The binder covers a surface of autophagy-related protein 27 (ATG27) from Vanderwaltozyma polyspora where the partly helical N-terminal segment lies beside a patch of strands and loops. The segment offers asparagines and basic side chains, while the patch mixes acidic and aromatic ones. The binder is an antibody Fv with a heavy chain (HC) and a light chain (LC).

Target sequence: LKCANNRVLRKYHIDKHSAKKSVARDTPPSKTTEKWYVNPCEEHPADDIYDGCDKSDDICGIVMVDLPVFNKDPFVIKRIEATDMASFTATEESNALVLRYTGISWGQNMVAANIRYFCDKNSNEDEITSSIWANNDISIIIKGPSGCKK

Starting binder: VH: QVQLVQSGAEVKKPGSSVKVSCKASGYTFTDYWMNWVRQAPGQGLEWIGIIYPGDSDTRYNAKFQGRVTITVDKSTTTAYMELSSLRSEDTAVYFCARLESSGWYEAFDIWGQGTTVTVSS VL: DIQMTQSPSSLSASVGDRVTITCKASQSIRSYVAWYQQKPGKAPKFLIYAASSLQSGVPDRFSGSGSGTDFTLTISSLQPEDFATYFCQQYYSYPYTFGQGTKLEIK

A model of the two together, with the target as the first chain:
């Protein structure tokens, strides 16, 4: 009963929303694109998720590098996937719903993800507003209805 | 310390009802699901139903639907299970159990001591 | 309803033995399995969640594995306090269901 009985998540509308975002950064001679998909509850998967992500993913992150000076096709340098098989906790911190995933494999390393949901009562959709790597952990900030208490 | 303390043993006749209580202490009663599980002599465990004391969201095993009522009293932090139309096969130890569910897992992490209900003519 | 079938129903073993208990679900339940230990006259004690994760305070001689339909509980070096009945339980969907139990006895 993935999200239904979780005593922290049931206080929130998180089971009705997913979020995705693509962010491109131009730092010559390269271009980097980060694609993120977050859907911790399986009841509202996005119809048009990024290639290389699965609808059953709780978190999917794809980092691609384009090196146009070398006339090469873009290639994936990082792929992060977390499912309900990852170690997971839900907590509340200073007006944020926080989901922490650990045990996420990236090559030979284990990484963690922190998803922070902030309430936006004026939006019908969750929006990823930040994706920041620190100490081999990914921190994602989402603003929207999922961060609002019922 | 977290504790679930149940009411005492009951001897009942067929066709009557029993109401077992479960007093919770040491934690925020309204933040955890409360379950009822029974065990007939020498048998396995059978789940009866669940309630969330915070909003009284309640689910029953279909085998007991129509005969069981699970309720809570938030002011006394006490859960109740009432089973009606008792039969001899309802003879069992009845447990309350708290559900831990803050991750992708669920587990009955705290149990009451059990209440023996004997149904005999 | 999801049926949980344990084997064996009973098992005789000696202190120091390695013991394996299996549990089979009637449909895929991913890793939504918990394991419990129960001694006579007592309530069950929670051991393992998510098929393989040990609860705090559970000795590391206990381990769990499996996903989908087939799950195992292993005790790597049996201790005197481990003689008990063990149950698996699925929490994938209502109603919650338990295996019928495996009684572990002194040989």
């Amino acid at each position: 009963l993935k999200c239904a009985n979780n005593r922290v998540l049931r206080k929130y509308h998180i089971d009705k929303h997913s979020a995705k975002k693509s962010v491109a950064r131009d730092t010559p001679p390269s271009k980097t694109t980060e694609k993120w998909y977050v859907n911790p509850c399986e009841e509202h998967p996005a119809d048009d998720i990024y290639d290389g992500c699965d609808k059953s993913d709780d978190i999917c992150g794809i980092v691609m590098v384009d090196l146009p000076v070398f006339n090469k096709d873009p290639f994936v340098i990082k792929r992060i996937e977390a499912t309900d098989m990852a170690s997971f906790t839900a907590t509340e911190e200073s007006n944020a719903l926080v989901l922490r995933y650990t045990g996420i494999s990236w090559g030979q390393n284990m990484v963690a993800a922190n998803i922070r949901y902030f309430c936006d009562k004026n939006s019908n959709e969750d929006e990823i507003t930040s994706s920041i790597w620190a100490n081999n952990d990914i921190s994602i900030i989402i603003k929207g209805p999922s961060g609002c208490k019922k | 310390q977290v504790q679930l303390v149940q009411s005492g043993a009951e001897v009942k006749k067929p066709g009557s009802s029993v109401k077992v209580s479960c007093k919770a202490s040491g934690y925020t009663f309204t933040d955890y699901w409360m379950n009822w599980v029974r065990q007939a002599p020498g048998q396995g465990l059978e789940w009866i139903g669940i309630i969330y004391p915070g909003d009284s969201d309640t689910r029953y095993n279909a085998k007991f639907q129509g005969r069981v009522t699970i309720t809570v009293d938030k002011s006394t932090t006490t859960a109740y299970m009432e089973l009606s139309s008792l039969r001899s096969e309802d003879t069992a130890v009845y447990f309350c159990a708290r559900l831990e569910s803050s991750g992708w897992y669920e587990a009955f992490d705290i149990w009451g001591q059990g209440t023996t209900v004997t149904v005999s003519s | 309803d999801i049926q949980m079938t344990q084997s064996p129903s009973s098992l005789s073993a000696s202190v120091g033995d390695r013991v394996t208990i299996t549990c089979k679900a009637s449909q895929s339940i991913r890793s939504y399995v918990a394991w419990y230990q129960q001694k006579p006259g007592k309530a069950p004690k929670f051991l393992i969640y998510a098929a393989s994760s040990l609860q705090s305070g559970v000795p590391d001689r206990f381990s769990g594995s499996g996903s989908g339909t087939d799950f195992t509980l292993t005790i790597s070096s049996l201790q005197p306090e481990d003689f008990a009945t063990y149950f698996c339980q699925q929490y994938y969907s209502y109603p919650y269901t338990f295996g019928q139990g495996t009684k572990l006895e002194i040989k």

Numbering runs sequentially along each chain, and residues without an HC or LC label belong to the target. Each design is compared with the parent sequence, the best one so far. All structures and binding changes here are computational predictions, not observations.

## Design 1: HC 50, LC 93 and 94

The mutations are HC Ile50 to Gln, LC Ser93 to Asp and LC Tyr94 to Thr. HC Ile50 has no lasting contact, LC Ser93 grazes Leu1, and LC Tyr94 rests on Leu1 and hydrogen-bonds to Asn5. The set seems to leave predicted affinity intact, and the parent sequence stays.

LC Thr94 loses the bond to Asn5, but HC Arg59 forms one, and HC Asp31 pairs with Lys11. These gains may offset the loss.

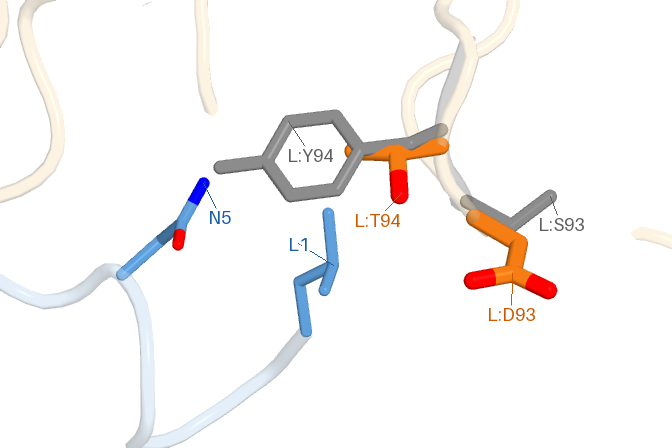
LC Tyr94 to Thr and LC Ser93 to Asp, with old side chains gray, new ones orange, and the target's Leu1 and Asn5 blue. Here and below, any dashes link polar atoms that lie close in one sampled model; the text counts only contacts that most of the models share.

## Design 2: HC 101 and 102

HC Ser101 goes to Phe and HC Ser102 to Glu. Both serines hydrogen-bond to Asn6 through their backbones, and HC Ser101 also bonds to the backbone of Asn5 and Arg7. The pair leaves the Fv a weaker predicted binder.

HC Phe101 lies against Lys2, Asn5 and Asn6, while HC Glu102 finds no steady partner. The ring's packing apparently fails to repay the lost hydrogen bonds.

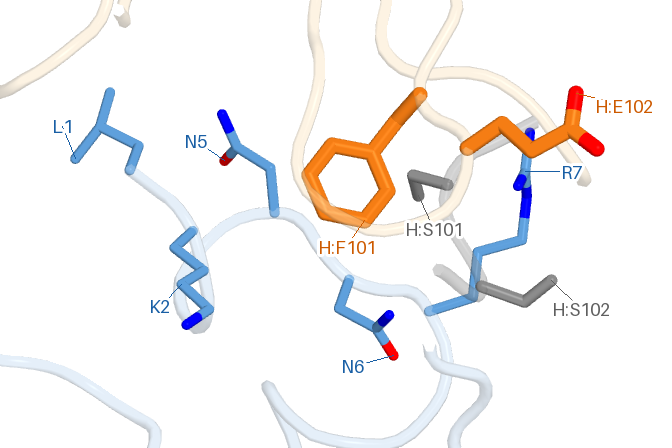
HC Ser101 to Phe and HC Ser102 to Glu, with Lys2, Asn5, Asn6 and Arg7.

## Design 3: HC 101 and 102, LC 53

The same hydrogen-bonding serines change, HC Ser101 to Phe and HC Ser102 to Thr, along with LC Ser53 to Tyr at a noncontacting position. For target binding, the combination is predicted to be strongly unfavorable.

No reliable binding arrangement emerges, so contacts cannot explain the loss.

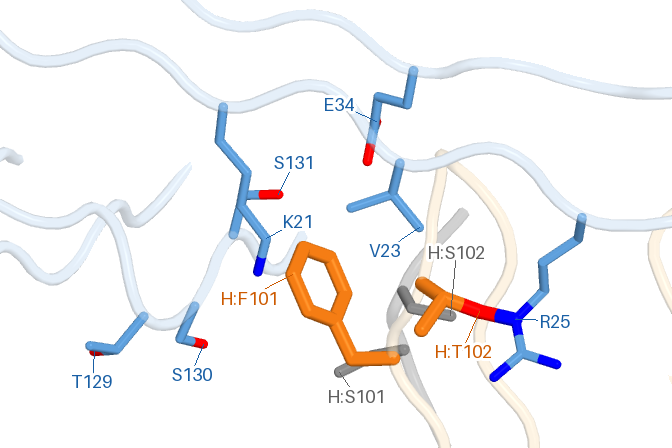
HC Ser101 to Phe and HC Ser102 to Thr, the old binder overlaid on the new pose, with Lys21, Arg25 and Glu34.

## Design 4: HC 101 and 102

HC Ser101 to Met and HC Ser102 to Glu again replace the serines that bond to the stretch from Asn5 to Arg7. Under these mutations, the interface is expected to become slightly stronger, and this design becomes the parent sequence.

HC Met101 packs against Asn5 and Asn6. The serine bonds disappear, and the HC Asp31 backbone picks up Arg7. Only HC 101 differs from design 2, so Met is preferred to Phe here, perhaps because a flexible chain fits the asparagines better than a large rigid ring.

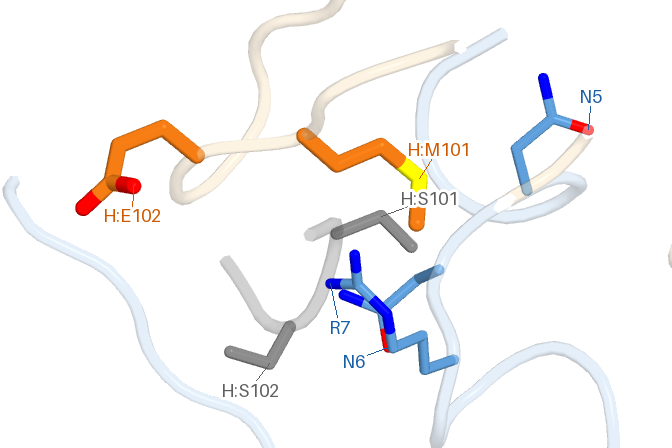
HC Ser101 to Met and HC Ser102 to Glu, with Asn5, Asn6 and Arg7.

## Design 5: HC 101, LC 92

HC Met101, which lies on Asn5 and Asn6, goes to His. LC Tyr92, bonded backbone to backbone with Leu1, goes to Lys. Computed affinity seems about the same, and neither mutation is kept.

HC His101 preserves the packing and adds hydrogen bonds to the Lys2 backbone and Arg7, whereas LC Lys92 loses the Leu1 bond. The effects may cancel.

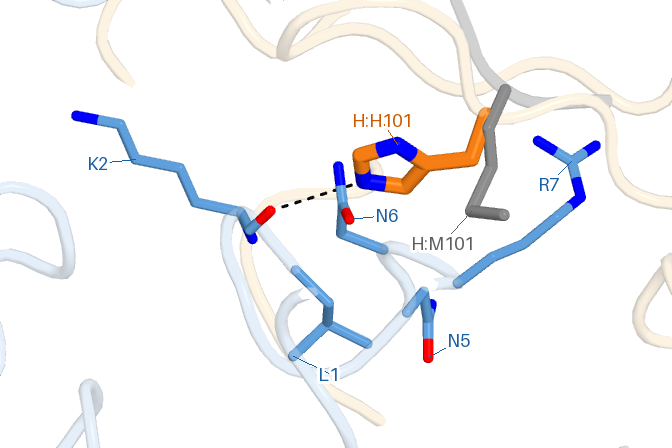
HC Met101 to His, with Lys2, Asn5, Asn6 and Arg7.

## Design 6: HC 31, 101 and 105

This design combines HC Asp31 to Glu, HC Met101 to Phe and HC Tyr105 to Lys. The old residues respectively bond to Arg7 through the backbone, cover Asn5 and Asn6, and brush Asp84 and Met85. The mutations leave a binder modelled as weaker.

HC Glu31 keeps its bond, HC Phe101 reaches Lys2, and HC Lys105 makes no stable contact. Nearby, HC Trp104 shifts from Cys3, Leu9 and the target's Tyr101 toward Thr83 and Ala86. The contacts single out no cause, though Phe is again a suspect.

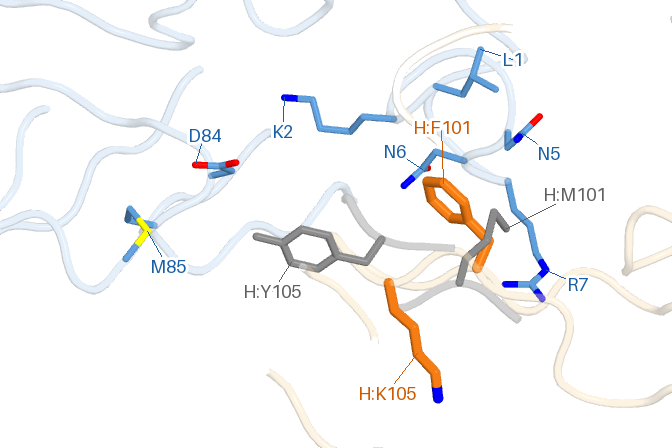
HC Met101 to Phe and HC Tyr105 to Lys, with Lys2, Asn5, Asn6, Asp84 and Met85.

## Design 7: HC 100 and 101, LC 31

HC Glu100 to Tyr and LC Ser31 to Thr alter residues that skim Arg7 and Met85, respectively, while HC Met101 to Phe alters the cover over the asparagines. The predicted effect on binding is highly unfavorable.

The modelled complex is too uncertain for its contacts to offer a reason.

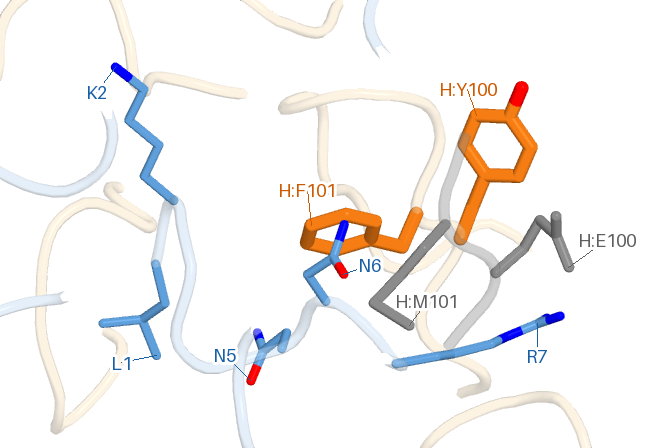
HC Met101 to Phe and HC Glu100 to Tyr, with Asn5, Asn6 and Arg7.

## Design 8: HC 50 and 101

HC Ile50, at the edge of Asn5, goes to Gln, and HC Met101, against Asn5 and Asn6, goes to Val. Under this pair, the interface is predicted to become stronger, and both mutations enter the parent sequence.

HC Val101 sits on Asn5 and its backbone bonds to Arg7. HC Gln50 still only grazes Asn5, while HC Arg59 bonds to the Ala4 backbone despite approaching the like-charged Arg10. Compact valine may let the loop settle closer, but neither mutation is tested alone.

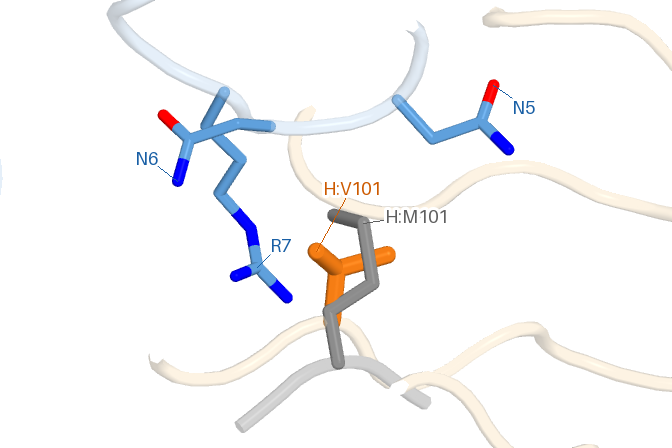
HC Met101 to Val, with Asn5, Asn6 and Arg7.

## Design 9: HC 50, 52 and 57, LC 92 and 94

HC Gln50 to Leu changes a marginal contact with Asn5. HC Tyr52 to Trp and HC Asp57 to Tyr change a packing partner and a salt-bridge partner of Arg10. LC Tyr92 to Val and LC Tyr94 to Phe change residues hydrogen-bonded to Leu1 and Asn5, respectively. Together they seem to diminish predicted affinity greatly.

HC Trp52 spans Arg7 and Arg10, but HC Tyr57 cannot form the salt bridge. LC Phe94 lacks the hydroxyl for Asn5, and LC Val92 loses the Leu1 bond. The combined loss of polar contacts is the likely cost.

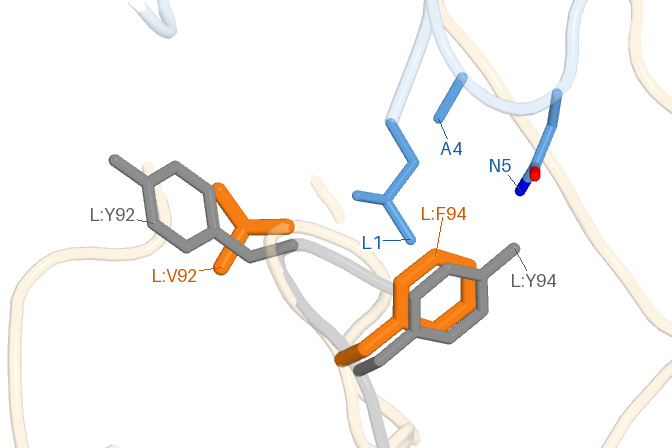
LC Tyr94 to Phe and LC Tyr92 to Val, with Leu1, Ala4 and Asn5.

## Design 10: HC 50 and 101, LC 92

The mutations are HC Gln50 to Ile, HC Val101 to Phe and LC Tyr92 to Lys. The glutamine brushes Asn5, the valine contacts Asn5 and Arg7, and the tyrosine's backbone holds Leu1. The changes are expected to leave a weaker binder.

LC Lys92 gains a salt bridge to Glu42, and HC Phe101 covers Asn5 and Asn6. Arg7, however, loses its contacts with HC 101, HC Tyr32 and HC Glu100, possibly because the ring fits poorly.

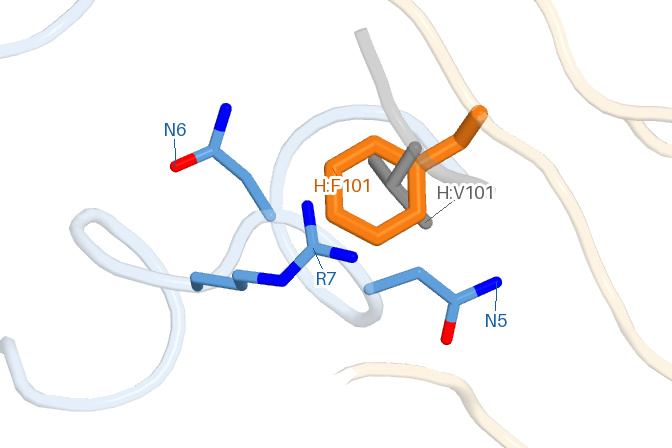
HC Val101 to Phe, with Asn5, Asn6 and Arg7.

## Design 11: HC 52 and 105, LC 33, 34 and 50

HC Tyr52, which lies against Arg10, goes to Trp. The other mutations fall at positions without steady contact: HC Tyr105 to Thr, LC Val33 to Leu, LC Ala34 to Asn and LC Ala50 to Lys. Their computed effect on binding is favorable, and all five join the parent sequence.

HC Trp52 covers both Arg7 and Arg10, as suits a broad indole beside cationic groups. LC Lys50 lies along Asp84 and bonds to its backbone, and HC Gln50 now bonds to Asn5. These gains plausibly outweigh losses that include the salt bridge from HC Glu100 to Arg7, though no single mutation can be credited.

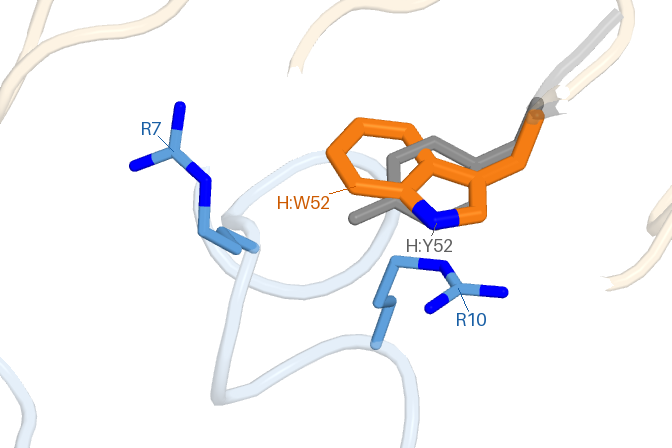
HC Tyr52 to Trp, with Arg7 and Arg10.

## Design 12: HC 33 and 106, LC 94

HC Trp33 to Leu, HC Glu106 to Trp and LC Tyr94 to Phe each replace a residue that hydrogen-bonds to Asn5. Under these mutations, the modelled interface becomes much weaker.

The binder cannot be placed with confidence. Removing so many of Asn5's partners at once is a plausible cause.

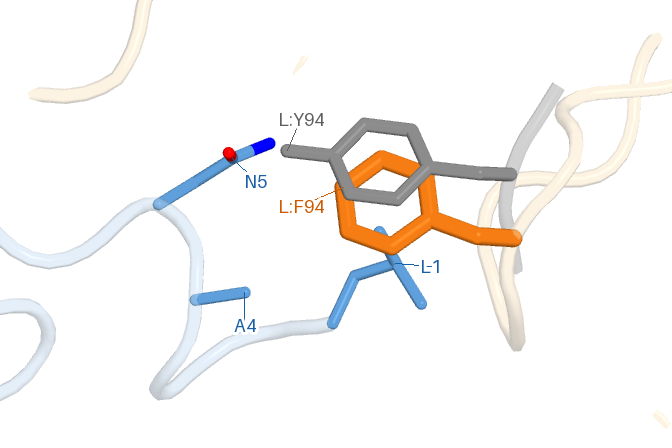
LC Tyr94 to Phe, with Leu1, Ala4 and Asn5.

## Design 13: HC 101, 107 and 110

HC Val101 to Ile enlarges a side chain resting on Asn5, while HC Ala107 to Tyr and HC Ile110 to Tyr enlarge noncontacting ones. The set seems to diminish computed affinity.

HC Ile101 additionally reaches Asn6 and Arg7, and neither tyrosine engages the target. HC Gln50 loses its Asn5 bond, and HC Trp104 loses packing with Asp58 and Thr83. The added bulk may reshape the loop at the expense of these contacts.

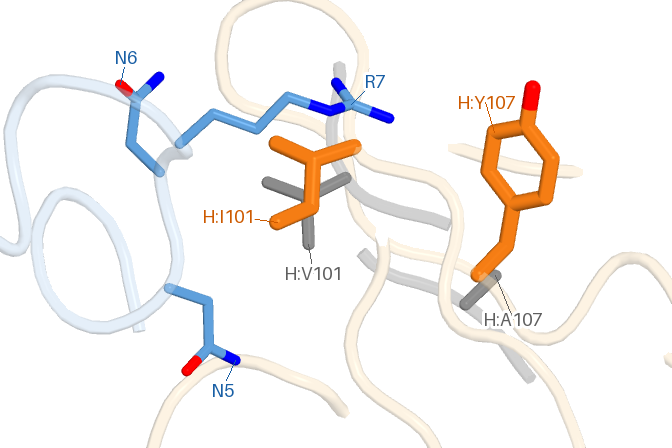
HC Val101 to Ile and HC Ala107 to Tyr, with Asn5, Asn6 and Arg7.

## Design 14: LC 50

The sole mutation, LC Lys50 to Tyr, replaces the residue that lies along Asp84 and bonds to its backbone. It is predicted to leave a weaker binder, so the lysine stays.

LC Tyr50 also touches and hydrogen-bonds to Asp84, but LC Arg30 moves its salt bridge from Asp84 to Glu43. This suggests that positive charge beside Asp84 matters.

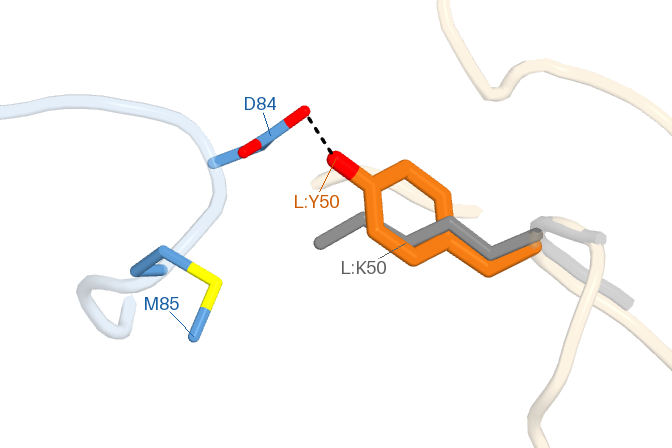
LC Lys50 to Tyr, with Asp84 and Met85.

## The resulting binder

Design 11 is the best overall. It is predicted to bind far better than the starting Fv, with moderate confidence in the modelled interface. It carries HC Gln50, HC Trp52, HC Val101, HC Glu102, HC Thr105, LC Leu33, LC Asn34 and LC Lys50.

Final binder: VH: QVQLVQSGAEVKKPGSSVKVSCKASGYTFTDYWMNWVRQAPGQGLEWIGQIWPGDSDTRYNAKFQGRVTITVDKSTTTAYMELSSLRSEDTAVYFCARLEVEGWTEAFDIWGQGTTVTVSS VL: DIQMTQSPSSLSASVGDRVTITCKASQSIRSYLNWYQQKPGKAPKFLIYKASSLQSGVPDRFSGSGSGTDFTLTISSLQPEDFATYFCQQYYSYPYTFGQGTKLEIK

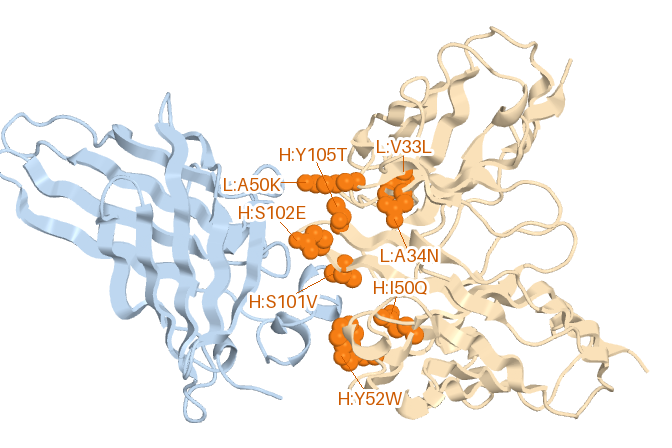
The final complex, with the target pale blue, the binder pale orange, and side chains that differ from the start as orange spheres.

## What this surface asks of a binder

The predictions favor surrounding Asn5 with hydrogen-bonding side chains: HC Trp33, HC Gln50, HC Glu106, LC Tyr94 and LC Tyr96, with the tyrosines also covering Leu1. Arg10 is best met by the acidic HC Asp55 and HC Asp57 and an aromatic face at HC 52. Asp84 suits the cations LC Arg30 and LC Lys50. HC Trp104, never mutated, fills the space among Lys2, Asp58, Asp84 and Phe88.

At HC 101, the predictions favor a modest nonpolar side chain such as Val or Met, and every design with Phe there fares worse. They also argue against Tyr in place of LC Lys50 and, on the evidence of combined mutations, against adding bulk at HC 107 and 110 or stripping several polar partners from Asn5 and Arg10.